The target was a protein from a Candidatus Woesearchaeota archaeon, annotated as containing the RNA-binding PUA-like domain of rRNA small subunit methyltransferase F. Its site combined an exposed strand edge with neighboring helices and loops.

Target sequence: MSGLRNLKVLKSKEVKEIKQLIEKQFGAVVEGNLVFFLNTKENKIFISNQDIGLINFNDFNVNSIGLYLGELYNNEFRPSVEGAQLIAKTATKNILEVSREEALQYLQGKDIEKQTELQGFIILKCGSDIIGSTRKKEGKLLNFFPKQRRLPESVA

Starting minibinder, 78 residues: MKTIEEISGLSQKEVVELLKKELKGKSYLLRVSKKEGEKESLYDIDNLFDSDPEIQKKAQKFLVDNIENYAFATISPK

Predicted complex (target, then binder):
């Protein structure tokens, strides 16, 4: 049994629309001749090299394929942690540097109290590290870091 | 701690044989590669879910940096 249930291979028009959102939001280019998948249950976008068709899955359990790029949300694209890392390679806007203390708060699952004039989804950077994406709401940067990957809080 | 850091150039049969020796709860990163002139696909396998954070970071960076070069899947033993 393959774990590939609910994946839809996206057509050229759908792929172009996603790439246009990424370019509009981040000034970024997702290069390569990649296959895009939509998980229709979760509305999540995955990408893979076209050689995905060469893998014979009959002999082992498949948990996932490709790289989780991000989620379509209200006519915008919210990058995943790994998607943000890929997008940041060519991004020209909507990258926000944060301190190590702010990055730690984000990795712990907390919102960051930080002002910015940036709008929409924002990729967070600390030094050379891309830590994830966020969205501004009323003077805070919202936490989207996956619950299962969160660092524990320390006692203050 | 002894982990599978990376094993390259395995046939499908060799991947299956390797996985028979692993605990059923573990997952691995599989990538396919094909060299010019070769008649069958070759596979590389990494222990993506090793508890060592540095191994996890290296695996994630490799995946991001190589999305155009390899197709990836997360697999586990049957």

The binder's last strand paired with target residues Asn61 to Gly66, while its third helix lay against target Glu82, Gln85 and Leu86. All structures and binding outcomes here came from computation, not from measurement. Each mutant was compared with the template, the best design up to that point.

## Mutant 1: A71R and I75L

With A71R and I75L, predicted binding was far weaker. In the binder's last strand, Ala71 had packed against target Asp51 and Ile52, and Ile75 against target Phe60. No reliable complex emerged. Arginine may have been too large for the alanine's space, but neither replacement was tested alone.

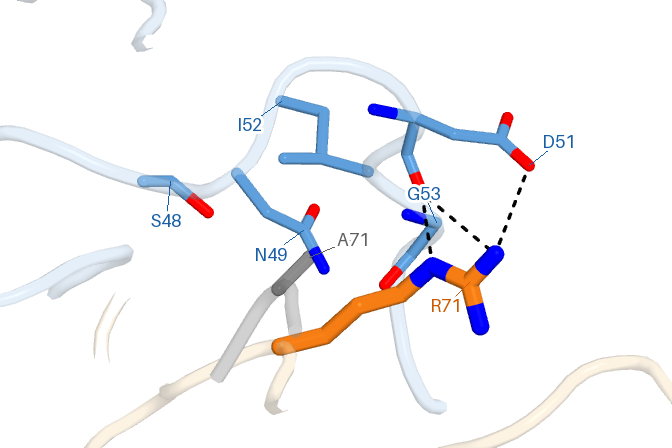
A71R beside target Asp51 and Ile52, with the old side chain gray, the new one orange and target residues blue. Each close-up shows one of several predicted models, with close polar atoms joined by dashes; the discussion ignores those that don't recur across predictions.

## Mutant 2: A73L

The single replacement A73L was expected to reduce affinity greatly. The methyl group of Ala73, in the same strand, had rested on target Phe57 and Ile65. The mutant could not be docked with confidence, suggesting that these hydrophobic neighbors left too little room for leucine.

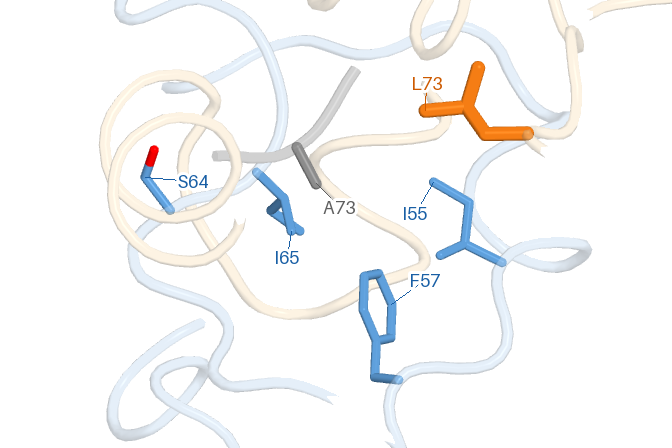
A73L, laid onto the template's pose, near target Ile55, Phe57, Ser64 and Ile65.

## Mutant 3: Q12E and A71R

Combining Q12E with A71R was computed to be highly unfavorable. Gln12, in the first helix, had hydrogen-bonded to target Asp59 and the backbone of target Asn56. Glutamate lacks the amide donor and might repel Asp59. However, no dependable pose was found, and Arg71 could equally have been responsible.

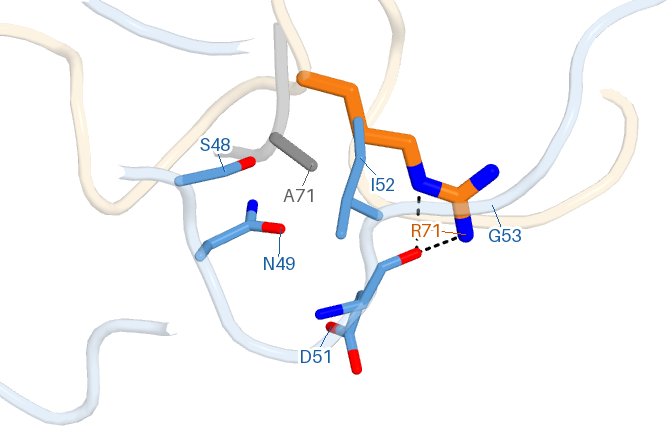
A71R among target Ser48, Asn49, Asp51, Ile52 and Gly53.

## Mutant 4: S51K and T74I

Predicted binding was stronger with S51K and T74I. Loop residue Ser51 had made no persistent contact, whereas lysine packed on target Pro152 and hydrogen-bonded to the backbone of target Arg150. Ile74 gave up threonine's hydrogen bond to target Ser64 but kept the backbone pairing, as suits a β-branched residue. Binder Phe49 and Gln56 also engaged target Arg149. Both replacements entered the template, their separate contributions unknown.

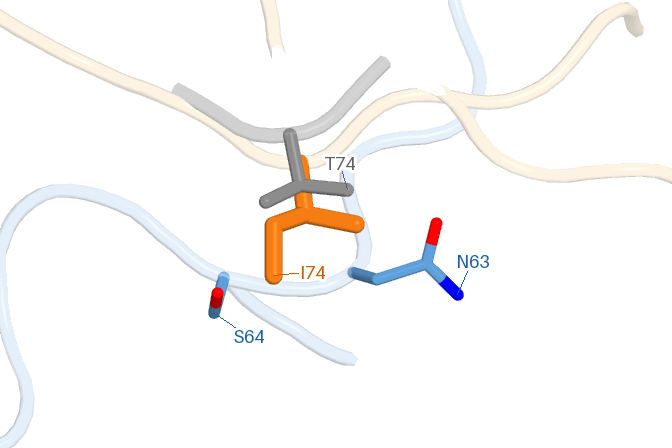
T74I beside target Asn63 and Ser64.

## Mutant 5: L19I

L19I probably weakened predicted binding. Both isomers packed on target Phe60 from the first helix, so the contacts offered no explanation. Isoleucine's lower helix propensity may have mattered.

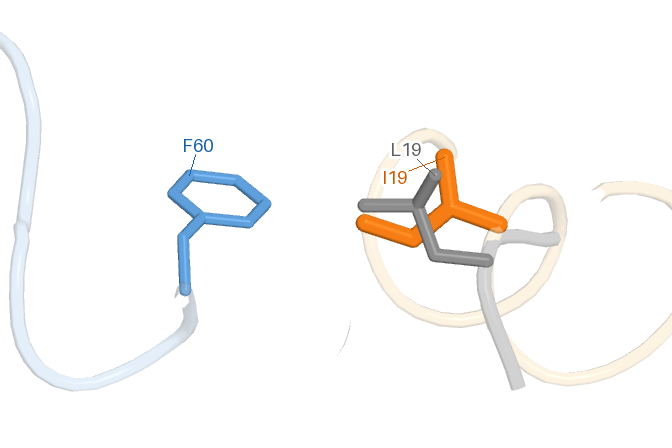
L19I next to target Phe60.

## Mutant 6: I74T and K78H

The reversion I74T, together with K78H, was expected to reduce affinity. Thr74 regained its hydrogen bond to target Ser64. The terminal His78 kept lysine's packing on target Asp59 and Phe60 and added hydrogen bonds along that stretch. However, binder Gln12 and Val15 lost contact with Phe60, and the extra polar bonds apparently did not compensate.

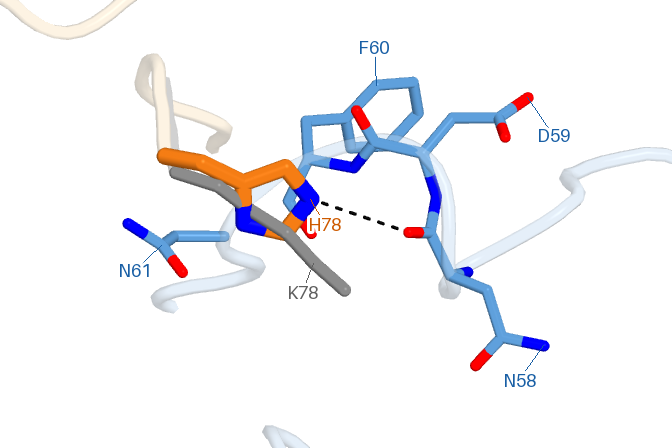
K78H alongside target Asn58, Asp59, Phe60 and Asn61.

## Mutant 7: P53R and I75R

P53R with I75R gave weaker predicted binding. In the third helix, Arg53 retained proline's contact with target Leu151 and formed a salt bridge with target Asp129, but it approached the like charge of target Arg149, and binder Lys57 lost its own bridge to Asp129. Arg75 abandoned isoleucine's packing on target Phe60. Trading a hydrophobic contact for a charge plausibly contributed.

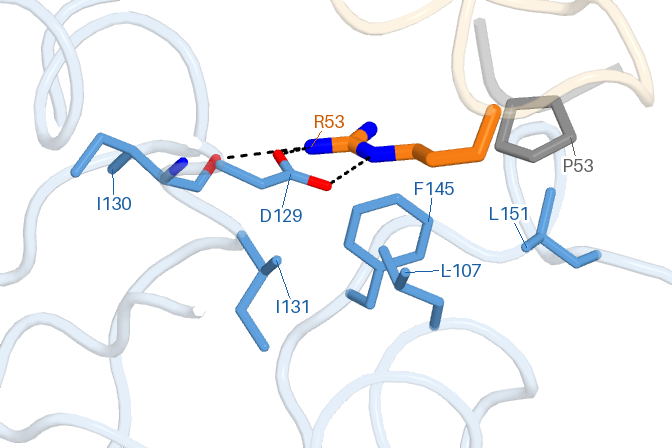
P53R near target Leu107, Asp129, Ile130 and Leu151.

## Mutant 8: V15F and A71H

Predicted binding was much weaker after V15F and A71H. Val15, in the first helix, had packed on target Phe60, but phenylalanine found no lasting partner. His71 kept contact with target Asp51 and Ile52 and hydrogen-bonded to target Asn49 and Asp51, while binder Gln12 came away from target Asn56 and Phe60. Either larger side chain may have shifted the binder.

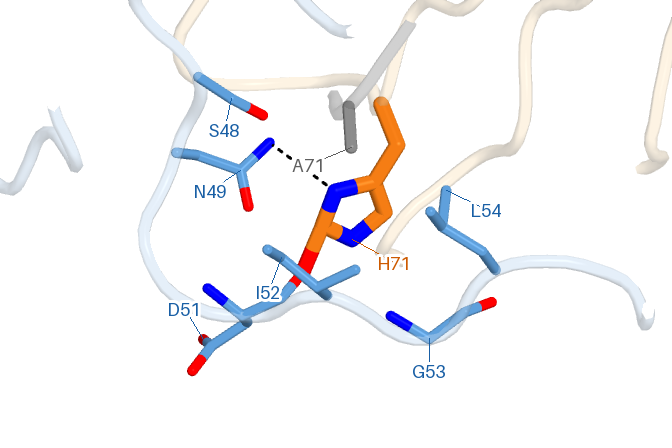
A71H beside target Asn49, Asp51 and Ile52.

## Mutant 9: K34Y

K34Y was computed to be unfavorable. The backbone of loop residue Lys34 had hydrogen-bonded to target Asp51, whereas tyrosine merely packed against it. Binder Gln60 also lost its bond to target Gln85. Removing a positive charge near an aspartate may have added to the cost.

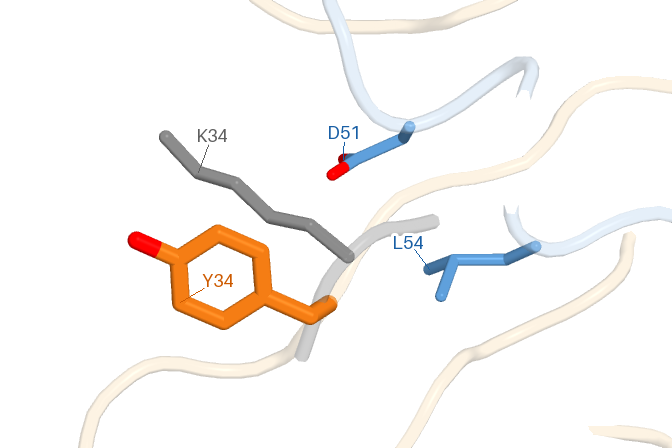
K34Y near target Asp51 and Leu54.

## Mutant 10: L48I and N69G

The pair L48I and N69G was expected to lower affinity. In the second helix, Ile48 lost the backbone hydrogen bond that leucine had made with target Arg149, and binder Phe49, Lys51 and Pro53 released that same target region. Loop position 69 only grazed target Asn49 before and after. Either β-branching in the helix or glycine's flexibility could have been at fault.

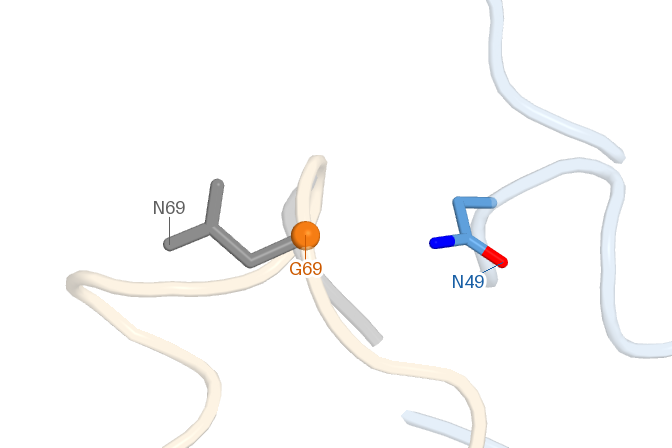
N69G beside target Asn49.

## Mutant 11: E40F

E40F strengthened predicted binding. Glu40, in the third strand, had no regular partner, while phenylalanine packed on target Ile55, already contacted by binder Leu30 and Val32. Binder Ile75 also gained contact with target Val62. The ring probably extended a hydrophobic cluster for which a carboxylate was poorly suited. E40F was carried into the template.

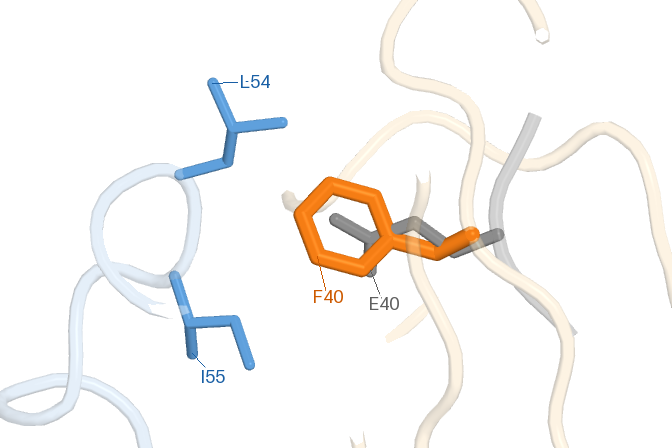
E40F near target Leu54 and Ile55.

## Mutant 12: E68D

E68D left predicted binding essentially unchanged. The shorter loop side chain no longer packed on target Gly32, but the backbone hydrogen bond to target Asn49 survived. The lost contact seemed dispensable, and the template kept Glu68.

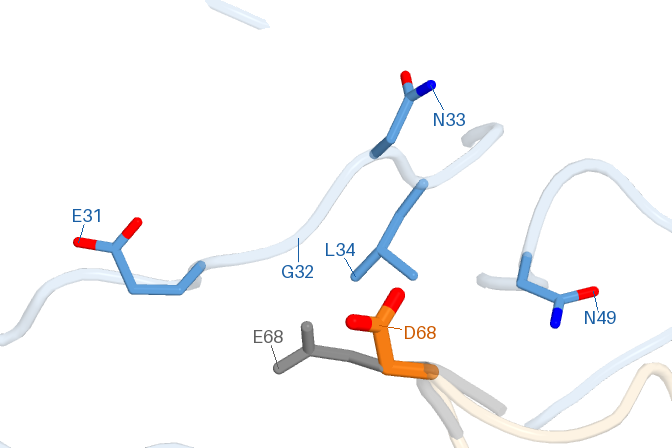
E68D near target Glu31, Gly32, Asn33, Leu34 and Asn49.

## Mutant 13: Q12T and F49H

Together, Q12T and F49H were computed to be unfavorable. Threonine, shorter than glutamine, lost the hydrogen bonds to target Asn56 and Asp59 and the packing on target Phe60. In the second helix, His49 did not reproduce phenylalanine's packing on target Gln148 and Arg149. Both ends of the interface suffered, so the cost could not be apportioned.

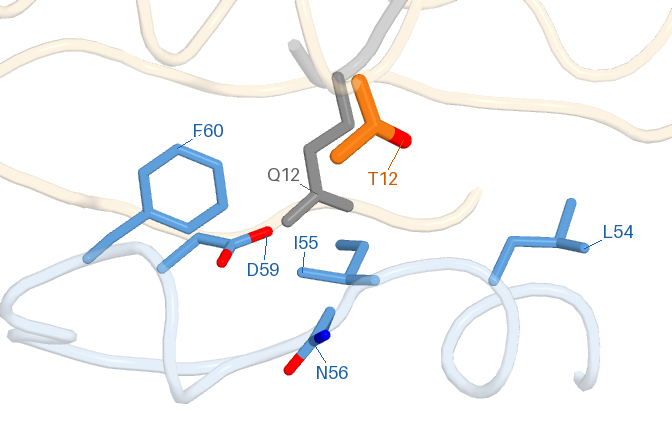
Q12T near target Asn56, Asp59 and Phe60.

## Mutant 14: S33T and I75M

Weaker binding was predicted for S33T with I75M. Loop residue Thr33 gained a hydrogen bond to target Asp51, which serine had only brushed. Met75 kept isoleucine's contact with target Phe60 but not with Val62, and binder Ala73 lost touch with target Phe57. Flexible methionine may have supported the strand less well.

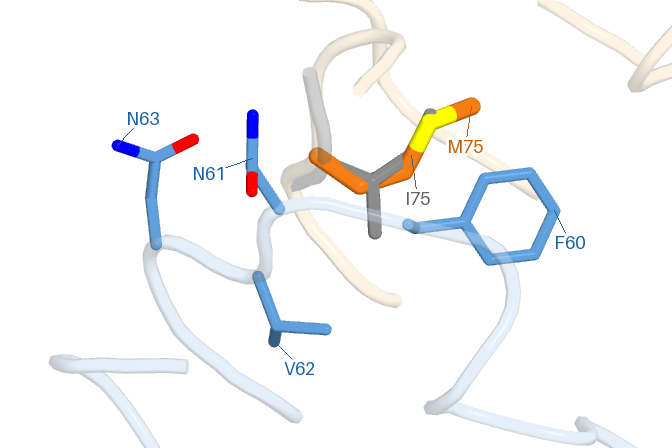
I75M beside target Phe60, Asn61, Val62 and Asn63.

## Mutant 15: K78R

K78R was computed to be roughly neutral. Like lysine, arginine packed on target Asp59 and Phe60 and hydrogen-bonded to the backbone of target Asn58. An added bond to the Phe60 backbone brought no evident benefit, and the template retained Lys78.

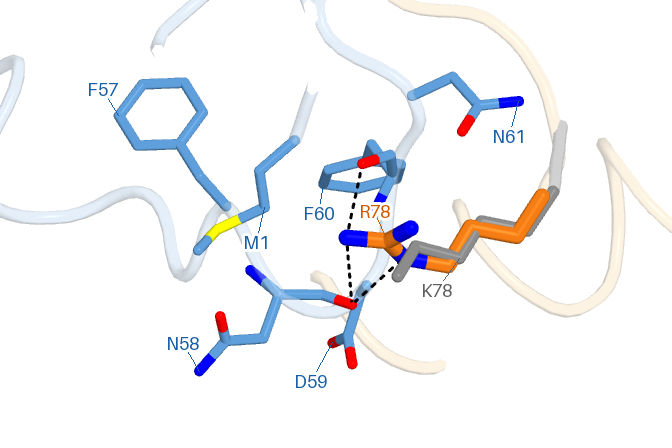
K78R near target Asn58, Asp59, Phe60 and Asn61.

## Mutant 16: V32P and A71L

V32P with A71L was expected to reduce affinity sharply. In the second strand, Pro32 kept valine's contact with target Ile55 but lost Leu54. Leu71 still touched target Ile52, but no longer Asp51. Proline lacks a backbone hydrogen-bond donor and may have distorted the sheet, while leucine again placed bulk at position 71.

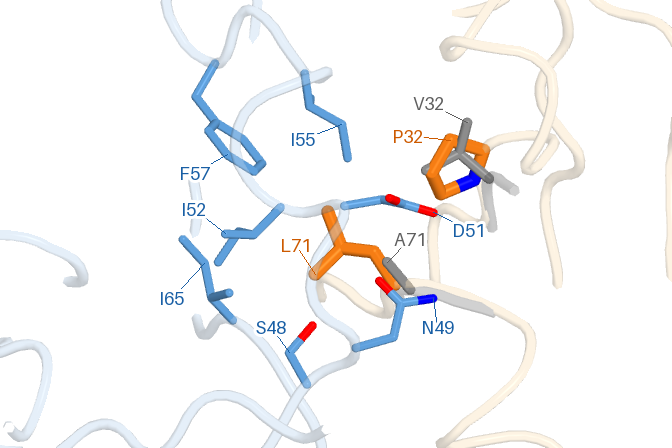
A71L and V32P near target Asp51, Ile52, Ile55 and Phe57.

## Mutant 17: K57L and Y70H

K57L with Y70H was expected to enhance affinity. In the third helix, Leu57 still packed on target Asp129, though without lysine's salt bridge. Loop position 70 remained at the fringe of target Asn49. Nearby, binder Phe72 gained packing on target Gly66 and Leu67, and binder Ile67 on target Ser48. This closer fit may explain the gain, which could not be assigned to either replacement. Both were retained.

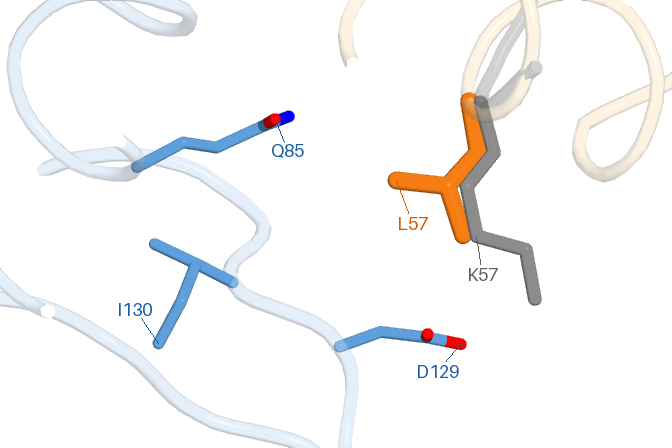
K57L near target Gln85, Asp129 and Ile130.

## The resulting design

Mutant 17 was the best design overall. It carried E40F, S51K, K57L, Y70H and T74I, and its predicted binding was far stronger than that of the starting design.

Final sequence: MKTIEEISGLSQKEVVELLKKELKGKSYLLRVSKKEGEKFSLYDIDNLFDKDPEIQLKAQKFLVDNIENHAFAIISPK

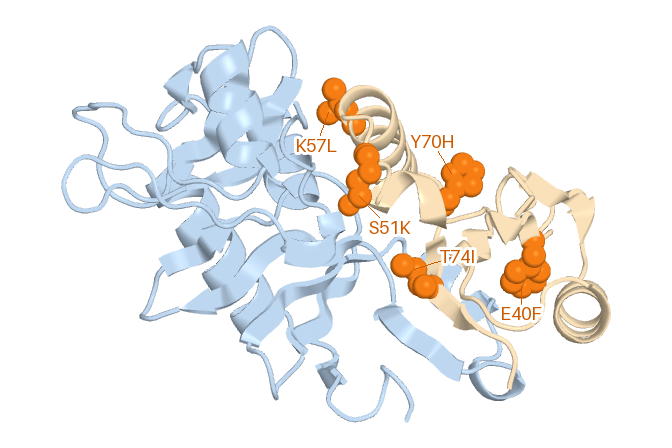
The final complex, with the target pale blue, the binder pale orange and side chains that differ from the start as orange spheres.

The predictions favored a binder strand, residues 72 to 76, paired with the target's strand edge. Alanine suited position 73, facing target Phe57 and Ile65, and apparently position 71, where every larger residue, always tried with another replacement, accompanied a large predicted loss. Hydrophobic side chains covered target Phe60 (binder Val15, Leu19, Leu30 and Ile75) and target Ile55 (binder Leu30, Val32 and Phe40).

Around this core, the favored design kept Gln12 bonded to target Asn56 and Asp59, Lys34 beside target Asp51, and a long basic residue at position 78. Binder Leu48, Phe49 and Lys51 held the target's tail from Gln148 to Pro152, and binder Val64 anchored the third helix on target Leu86. The models argued against bulk at positions 71 and 73, and against trading established hydrophobic packing for extra hydrogen bonds or salt bridges.